# Nanobody edits at the interface with a bacterial surface antigen

Target, a bacterial surface antigen: MNDHQNEHPIHHDWRTDYSNRPYYGDLQREVPDIDYDRDLRSAYELGERERNLYGENARFEDSEPDLQTKWEEFKADSRLKWEHAKHAIKDAWDKI

Starting nanobody (VHH): EVQLVESGGGTVQPGGSLRLSCEVSGTGFRIFAIGWDRQAPGKQRELVATITSGGTTKYADSVKGRFAISRDKDKNTVYLEMNNLKPEDTAVYYCDVMAIDLVLGRGTFSWGQGTQVTVSS

A model of the two together, with the target as the first chain:
């Protein structure tokens, strides 16, 4: 059983939207066979989850060093380097 | 698979204190961070505190100075000490684990079933 059900009403549906985002073409050029679950899901999750801890007035750019450190640990087998993953992380950060 | 057991919730008066515990167990993963989320009725679930495997802590502004997260390094047990509790802290509190699934090679996060905290006047 997955307790994520309590978070669903407001979360953006990245699984159906990620290929429509303006940065997707660059990600696809970096990883031609890009896969949502392997490469992107963790980036969107990181952006959504961490936003609250930085306060409502925090700027993404000021939080990047901390988020980059977390991405390098949390990304596991994602093939996206920070320079590309940060766009997905910021996208989720901004949707909160 | 990650398994989580929260405990320590209850009802307290404003200004009171509670200590929540989360025991993380299972195999096939490496923990990156453990934290606490909360969700009040009609509100979004929010992350209120985290502690990384390296010991770095971070807190939401709404609880900073009142809550303290700590970890027993030997048992993958995480505590949330909640002091000076306010009615606004009333919520279900969930233990939250960010981990690397060693079989699938990807980051994951898991929640427990939650423990109720009620702060009533």
């Amino acid at each position: 059983m997955n307790d994520h059900q309590n978070e669903h009403p407001i979360h953006h549906d990245w699984r159906t939207d990620y290929s429509n985002r303006p940065y997707y073409g660059d990600l696809q050029r970096e990883v031609p066979d890009i896969d949502y679950d392997r490469d992107l899901r963790s980036a969107y999750e990181l952006g959504e989850r961490e936003r609250n801890l930085y306060g409502e007035n925090a700027r993404f750019e000021d939080s990047e060093p901390d988020l980059q450190t977390k991405w390098e640990e949390f990304k596991a087998d994602s093939r996206l380097k920070w320079e590309h993953a940060k766009h997905a992380i910021k996208d989720a950060w901004d949707k909160i | 698979e990650v398994q989580l057991v929260e405990s320590g919730g209850g009802t307290v008066q404003p200004g009171g204190s509670l200590r929540l515990s989360c025991e993380v167990s299972g195999t096939g993963f490496r923990i990156f961070a453990i934290g606490w989320d909360r969700q009040a009725p009609g509100k979004q679930r929010e992350l209120v505190a985290t502690i990384t495997s390296g010991g770095t802590t971070k807190y939401a502004d709404s609880v900073k100075g009142r809550f303290a997260i700590s970890r027993d390094k030997d048992k993958n047990t995480v505590y949330l000490e909640m002091n000076n509790l306010k009615p606004e802290d009333t919520a279900v509190y969930y233990c939250d684990v960010m981990a690397i699934d060693l079989v699938l090679g990807r980051g994951t996060f898991s929640w427990g079933q939650g423990t109720q905290v009620t702060v009533s006047s």

The site combines a helical surface of the target, including E45, R49, L53, E73 and F74, with loop residues near the N terminus and around A76 and D77. In the starting design, the binder's CDR3 lies against E45, R49 and F74, CDR1 meets E73, and CDR2 reaches L53 and Y54. Both chains are numbered sequentially, without an antibody numbering scheme.

All structures are modelled, and every effect on binding is a computed judgment of the predicted interface, not a measurement. Each mutant is compared with the parent, meaning the best design up to that point. Edits always refer to the binder.

## CDR3 and the helical surface

L104F is predicted to leave the stability of the complex about unchanged. Leucine at this CDR3 position only grazes target D77, and phenylalanine does the same, so the larger ring appears to find nothing to rest on. Binder framework residues D37 and R45 pick up contacts with target H8, but the edit is not kept.

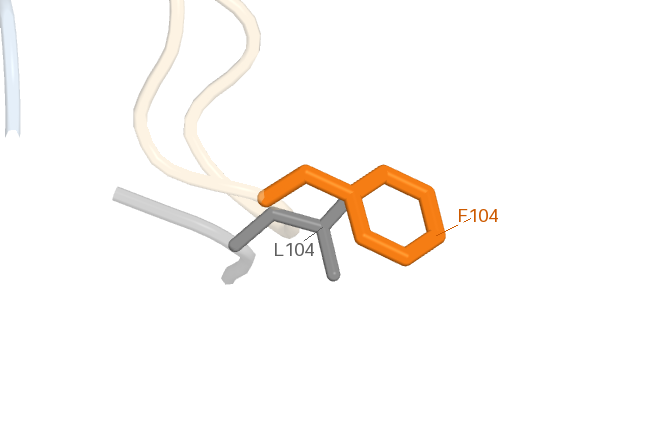
L104F, with no target residue near enough to draw; close-ups show the old side chain in gray, the new one in orange and target residues in blue. These views use one predicted model apiece and draw its polar contacts as dashes; the text goes by what most predictions agree on, which may be fewer bonds.

F109H is predicted to destabilize the complex. The parent's F109 packs against target E45 and R49, whose side chains offer nonpolar stems beneath their charged tips. Histidine is more polar and may cover these stems less well, although the mutant has no reliable pose in which to check this.

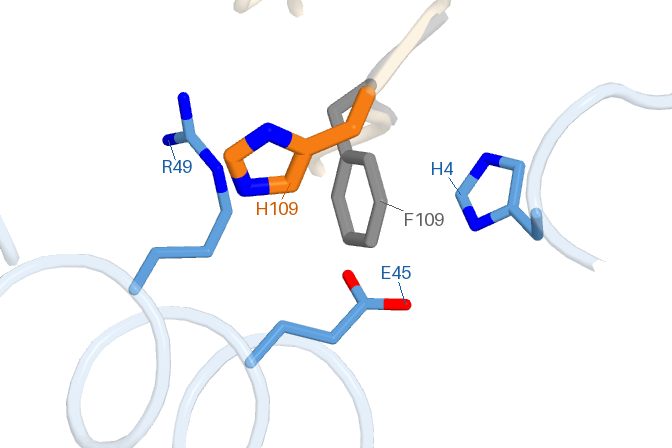
F109H laid onto the earlier design's pose, with target H4, E45 and R49.

For M98W+F109H, the prediction is also destabilization. M98 in CDR3 lies against target R49 and F74, where a rigid indole could be harder to fit than a flexible methionine. The mutant cannot be placed with confidence, and because F109H is unfavorable alone, the effect of tryptophan remains unknown.

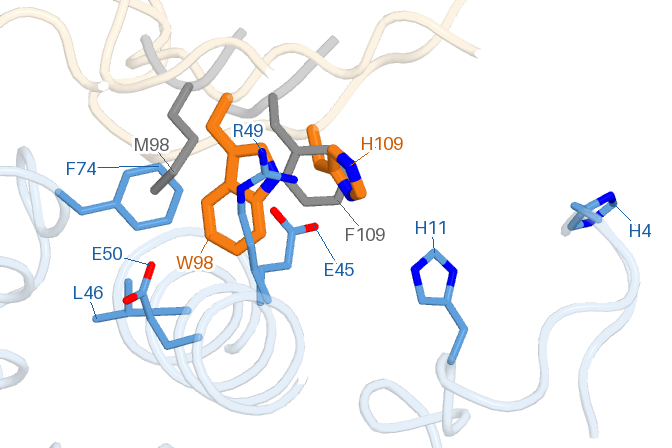
M98W+F109H, with target residues including E45, R49 and F74.

G107A is predicted to destabilize the complex, and the parent is retained. The backbone of G107 hydrogen-bonds to target R41, whereas the alanine mutant has no dependable pose. Even a methyl group may crowd this close approach or restrict a backbone shape that glycine adopts easily.

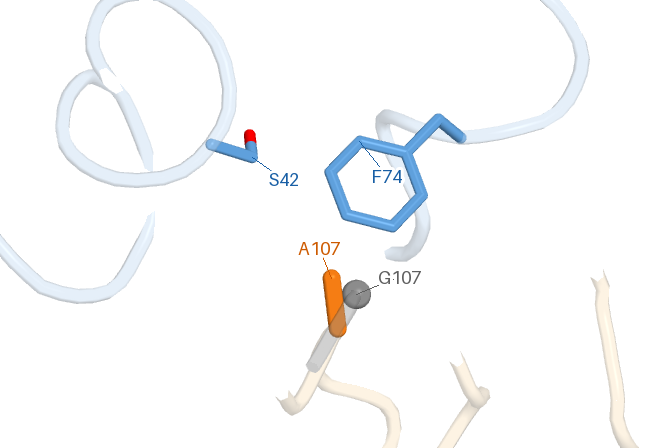
G107A, with target S42 and F74.

A99F is predicted to stabilize the complex and becomes the parent. Both side chains make only marginal contact with target F74, so direct packing does not explain the gain. Nearby, binder G107 trades its hydrogen bond to R41 for one to the F74 backbone, and binder T108 gains a hydrogen bond to target E45. The ring may therefore act indirectly, by changing how CDR3 sits.

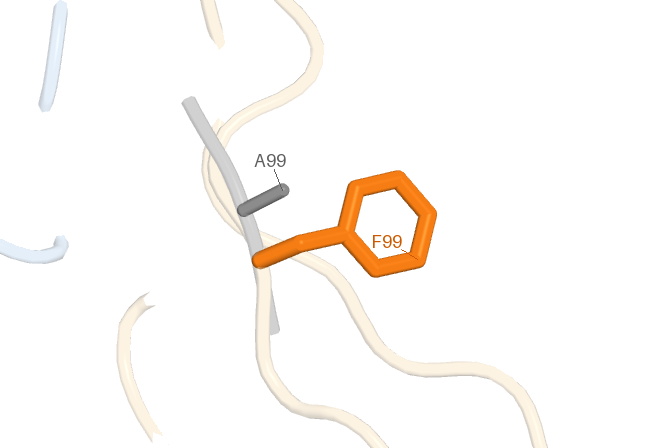
A99F, with no target residue close enough to be drawn.

With G54S+F109L, predicted stability stays about level, and neither edit is adopted. Position 54 in CDR2 has no consistent target contact as glycine or serine. In this parent F109 rests on target H8 and R49, while leucine rests on E45 and R49. Binder T50 gains a hydrogen bond to R49, but binder R106 and G107 lose contacts with target D37, R41 and S42, so gains and losses may cancel.

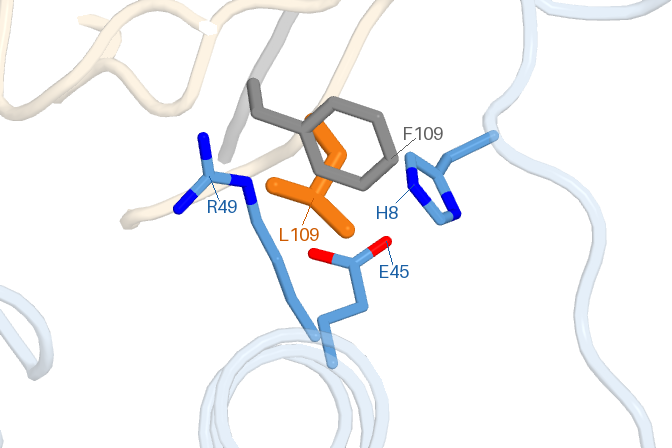
F109L, with target H8, E45 and R49.

G107H is predicted to destabilize the complex strongly. The parent's glycine uses its backbone to hydrogen-bond with target S42 and the backbone of F74. An imidazole ring probably has no room where the chains come so close, and no credible pose emerges.

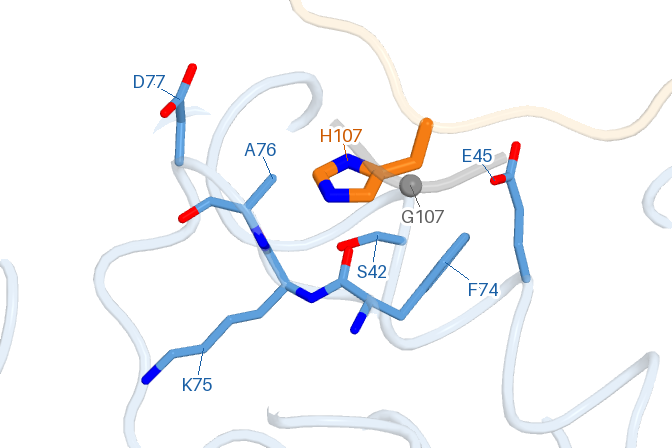
G107H, with target residues including S42, F74 and A76.

## CDR1, CDR2 and the CDR3 contacts

F32V+G54S is predicted to stabilize the complex, and both edits are carried forward. F32 in CDR1 spans target K70, E73 and F74, whereas valine touches only E73; S54 again stays clear of the target. Binder Y94 and I100 gain packing on target N6 and A76, respectively, while binder K58, M98 and F109 each lose some contact. A smaller residue at 32 may let the nanobody settle differently, but this mutant does not separate the two edits.

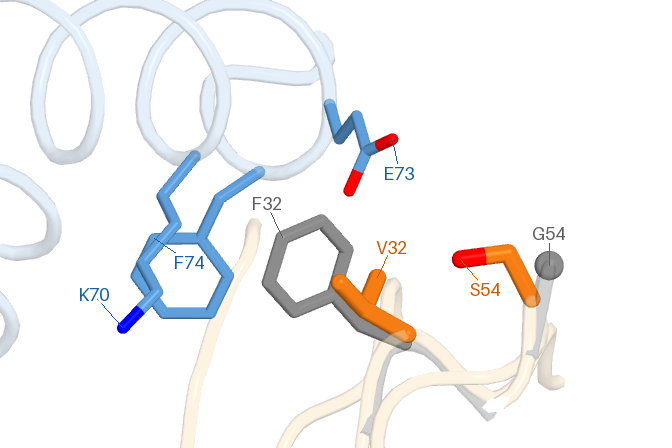
F32V+G54S, with target K70, E73 and F74.

Strong destabilization is predicted for F99V+G107A. The edits remove the ring at 99, which only skirts target F74, and add a methyl group to the glycine whose backbone bonds to target S42. The resulting pose is too uncertain to interpret. G107A was unfavorable alone in an earlier parent, but the share of each edit here is unresolved.

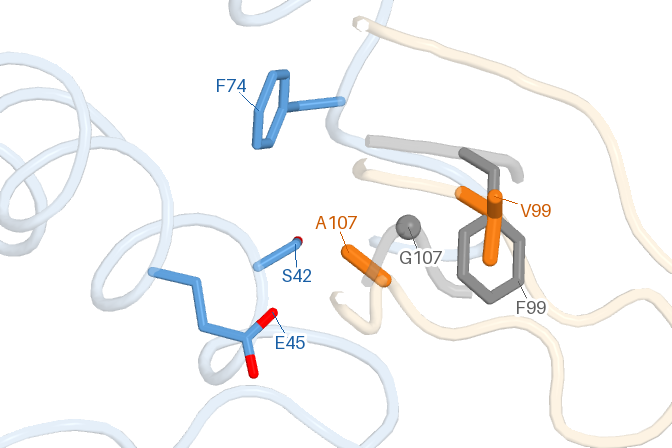
F99V+G107A, with target S42, E45 and F74.

F109Y is predicted neither to stabilize nor to destabilize the complex appreciably, and is not kept. Tyrosine packs on target E45, R49 and F74 just as phenylalanine does in this parent. The shared benzene ring seems to do the work, with the hydroxyl tolerated but adding no evident benefit.

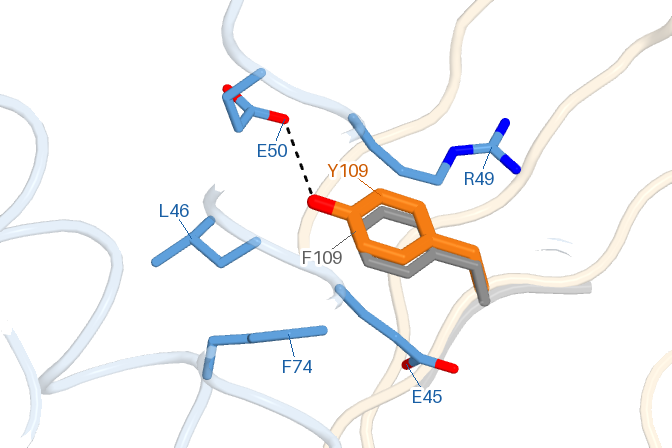
F109Y, with target residues including E45, R49 and F74.

R106S is predicted to destabilize the complex severely. R106 in CDR3 hydrogen-bonds to the backbone of target D37, although it also lies near the like-charged R41. Serine only brushes this region, and the pose shifts, with binder T50 and Y94 losing their packing on target L53 and N6. The reach of arginine appears to be worth more than relief from the nearby positive charge.

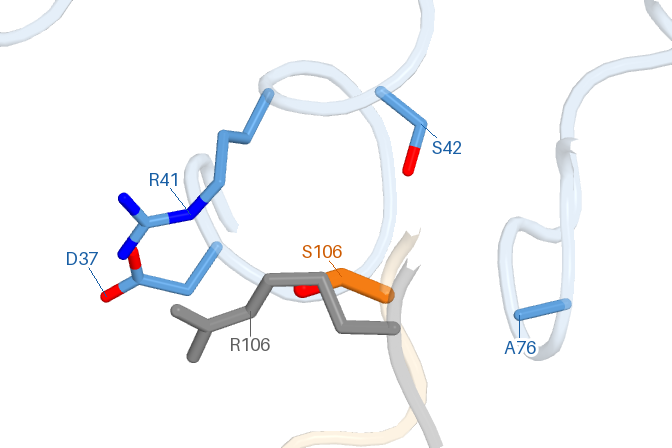
R106S, with target D37, R41, S42 and A76.

G107I is likewise predicted to cause a large loss of stability. A branched side chain replaces the glycine that bonds through its backbone to target S42, and the mutant cannot be reliably positioned. Since small, polar and hydrophobic replacements all fare poorly, the likely obstacle is having a side chain at all.

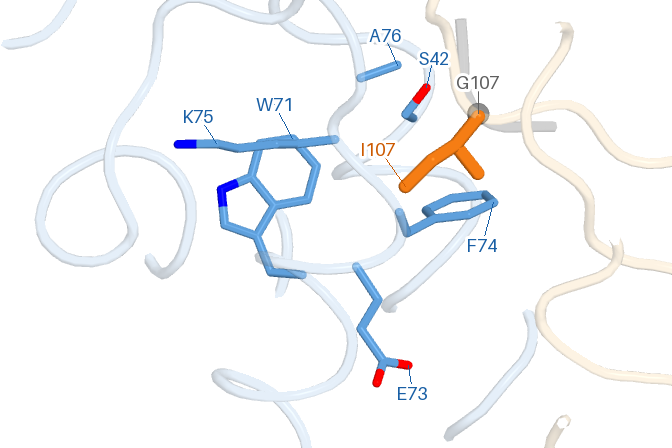
G107I laid onto the earlier design's pose, with target residues including S42, E73 and F74.

For M98R+F109W, the complex is predicted to be much less stable. Binder M98 and F109 both pack on target F74 in the parent, and F109 also covers E45 and R49. Arginine would bring positive charge close to R49, and tryptophan would add bulk to the same patch. Either could be responsible, and there is no trustworthy pose to distinguish them.

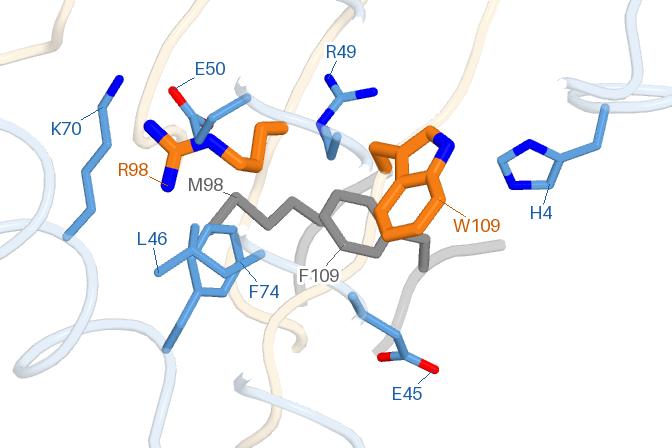
M98R+F109W, with target residues including E45, R49 and F74.

T50V+G107W is predicted to destabilize the complex markedly. T50 in CDR2 packs on target L53, and valine keeps its shape while removing its hydroxyl. Tryptophan puts the largest side chain where the parent's backbone meets target S42. The pose is unresolved; earlier mutants make position 107 the likelier cause, though T50V is not tested alone.

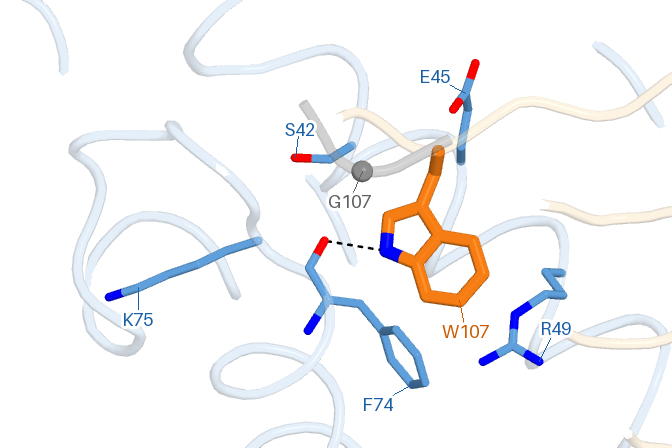
G107W, with target residues including S42, E45 and F74.

D96E+F109D is predicted to be strongly destabilizing. Binder D96 packs against target R49 and forms a salt bridge with it, and glutamate keeps that charge on a longer arm. Aspartate at 109 replaces a nonpolar surface with a negative charge beside target E45. Repulsion and lost packing are plausible causes, but the edits are confounded and the model settles on no convincing pose.

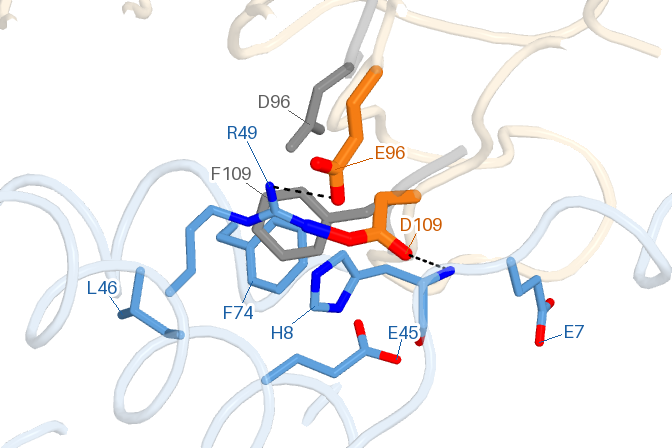
D96E+F109D, with target residues including E45, R49 and F74.

## The CDR2 edge and the CDR3 loop

Y59F has little predicted effect on the complex, and the parent stands. Y59 in CDR2 is at the fringe of the site, just reaching target L53, and phenylalanine makes no lasting contact. Binder Y94 also loses its packing on target N6. The hydroxyl at 59 appears to contribute little.

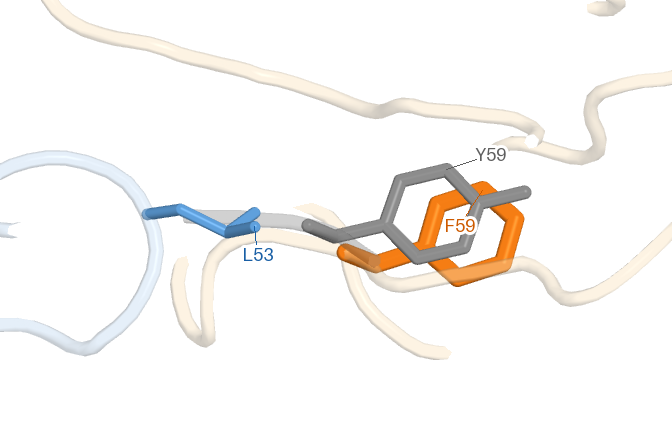
Y59F, with target L53.

F109L is predicted to stabilize the complex and gives a new parent. Leucine keeps the packing on target E45, R49 and F74 and adds H8. Around target R49, binder T50 gains a hydrogen bond and M98 regains packing, while binder D37 loses a salt bridge and D96 keeps its own but packs less. Binder R106 gains packing on target D37, and Y94 loses target N6.

The compact, nonpolar leucine may let its neighbors fit more closely. This design differs from the earlier, neutral G54S+F109L mutant only by F32V, which suggests that valine at 32 helps in this setting.

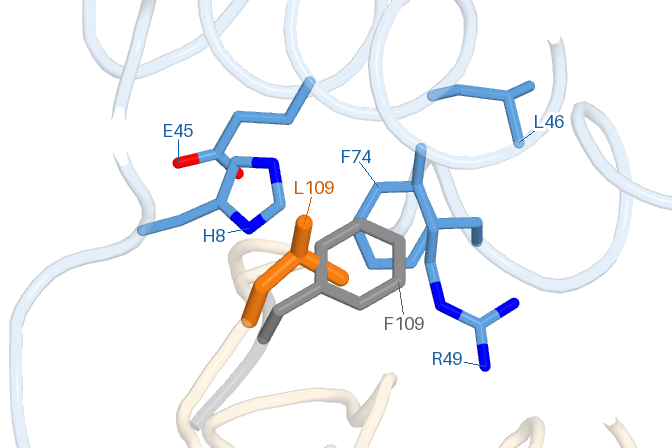
F109L, with target residues including H8, E45, R49 and F74.

T108F+L109F is predicted to destabilize the complex. T108 has only glancing contact with target E45 and F74, whereas F108 packs on E7 and R41. F109 touches the same residues as leucine, but binder T50 loses its hydrogen bond to target R49. New polar contacts from binder R106 and G107, to target D77 and R41 respectively, evidently do not compensate. Because L109F reverses a favorable edit, the loss cannot be assigned to T108F.

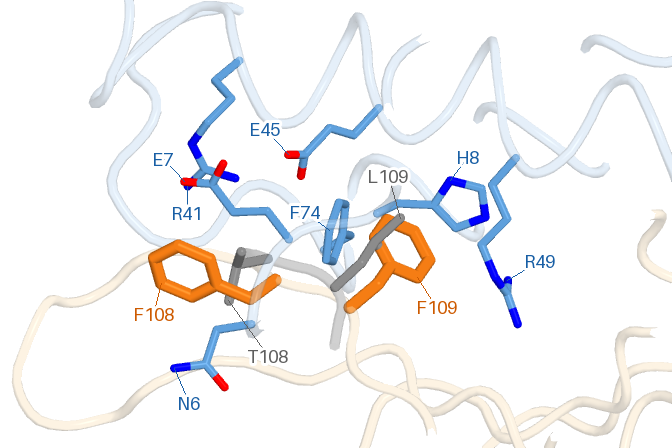
T108F+L109F, with target residues including E7, R41, E45 and R49.

V103G leaves the predicted stability essentially as it was, and is not adopted. Neither valine nor glycine at this CDR3 position stays in contact with the target, so removing the side chain appears to cost little.

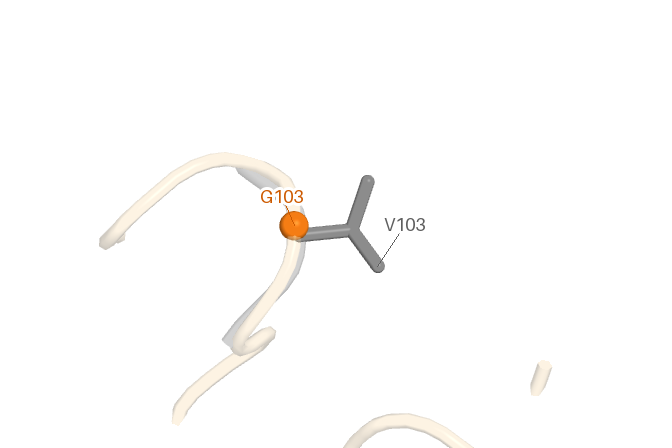
V103G, with no target residue within drawing distance.

## The interface as a whole

The best design carries F32V+G54S+A99F+F109L. It is predicted to form a far more stable complex than the starting nanobody, although confidence in its modelled interface is only moderate.

Final nanobody: EVQLVESGGGTVQPGGSLRLSCEVSGTGFRIVAIGWDRQAPGKQRELVATITSSGTTKYADSVKGRFAISRDKDKNTVYLEMNNLKPEDTAVYYCDVMFIDLVLGRGTLSWGQGTQVTVSS

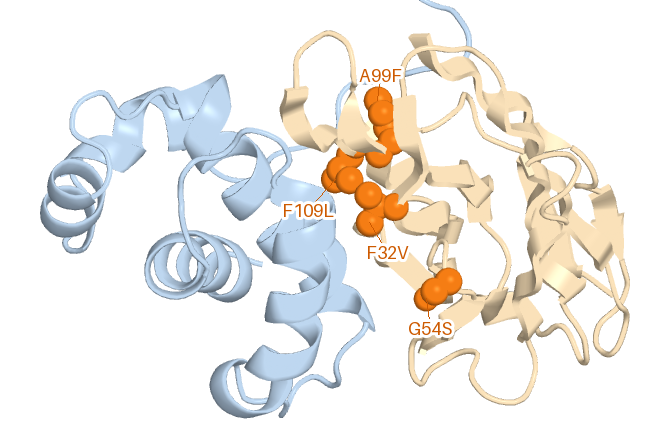
The whole final complex, with the target in pale blue, the binder in pale orange and side chains that differ from the start as orange spheres.

The predictions favor a binder that surrounds target R49 and covers the neighboring F74. Binder D96 supplies a salt bridge to R49 and T50 a hydrogen bond, while L47, M98 and L109 pack against it. M98, I100 and L109 provide nonpolar cover for F74. Around this center, binder L47, T50 and K58 meet target L53, G105 bonds to the backbone of D77, and W111 rests on H8 and P9. Many of these residues are not varied alone, so their roles are inferred from the modelled contacts.

Position 109 appears to need a mid-sized, largely nonpolar side chain, with leucine preferred alongside V32 and S54, and phenylalanine or tyrosine tolerated. The predictions also favor glycine at 107, the long arginine at 106 reaching target D37, phenylalanine at 99 despite its scant direct contact, and a small valine at 32 against target E73. Edits at the peripheral positions 59, 103 and 104 make little difference.

The changes to avoid, on these predictions, are adding a side chain at 107, shortening R106 to serine and placing histidine at 109. Added charge or bulk at 98 and 109 is also suspect, although that evidence comes only from combined edits.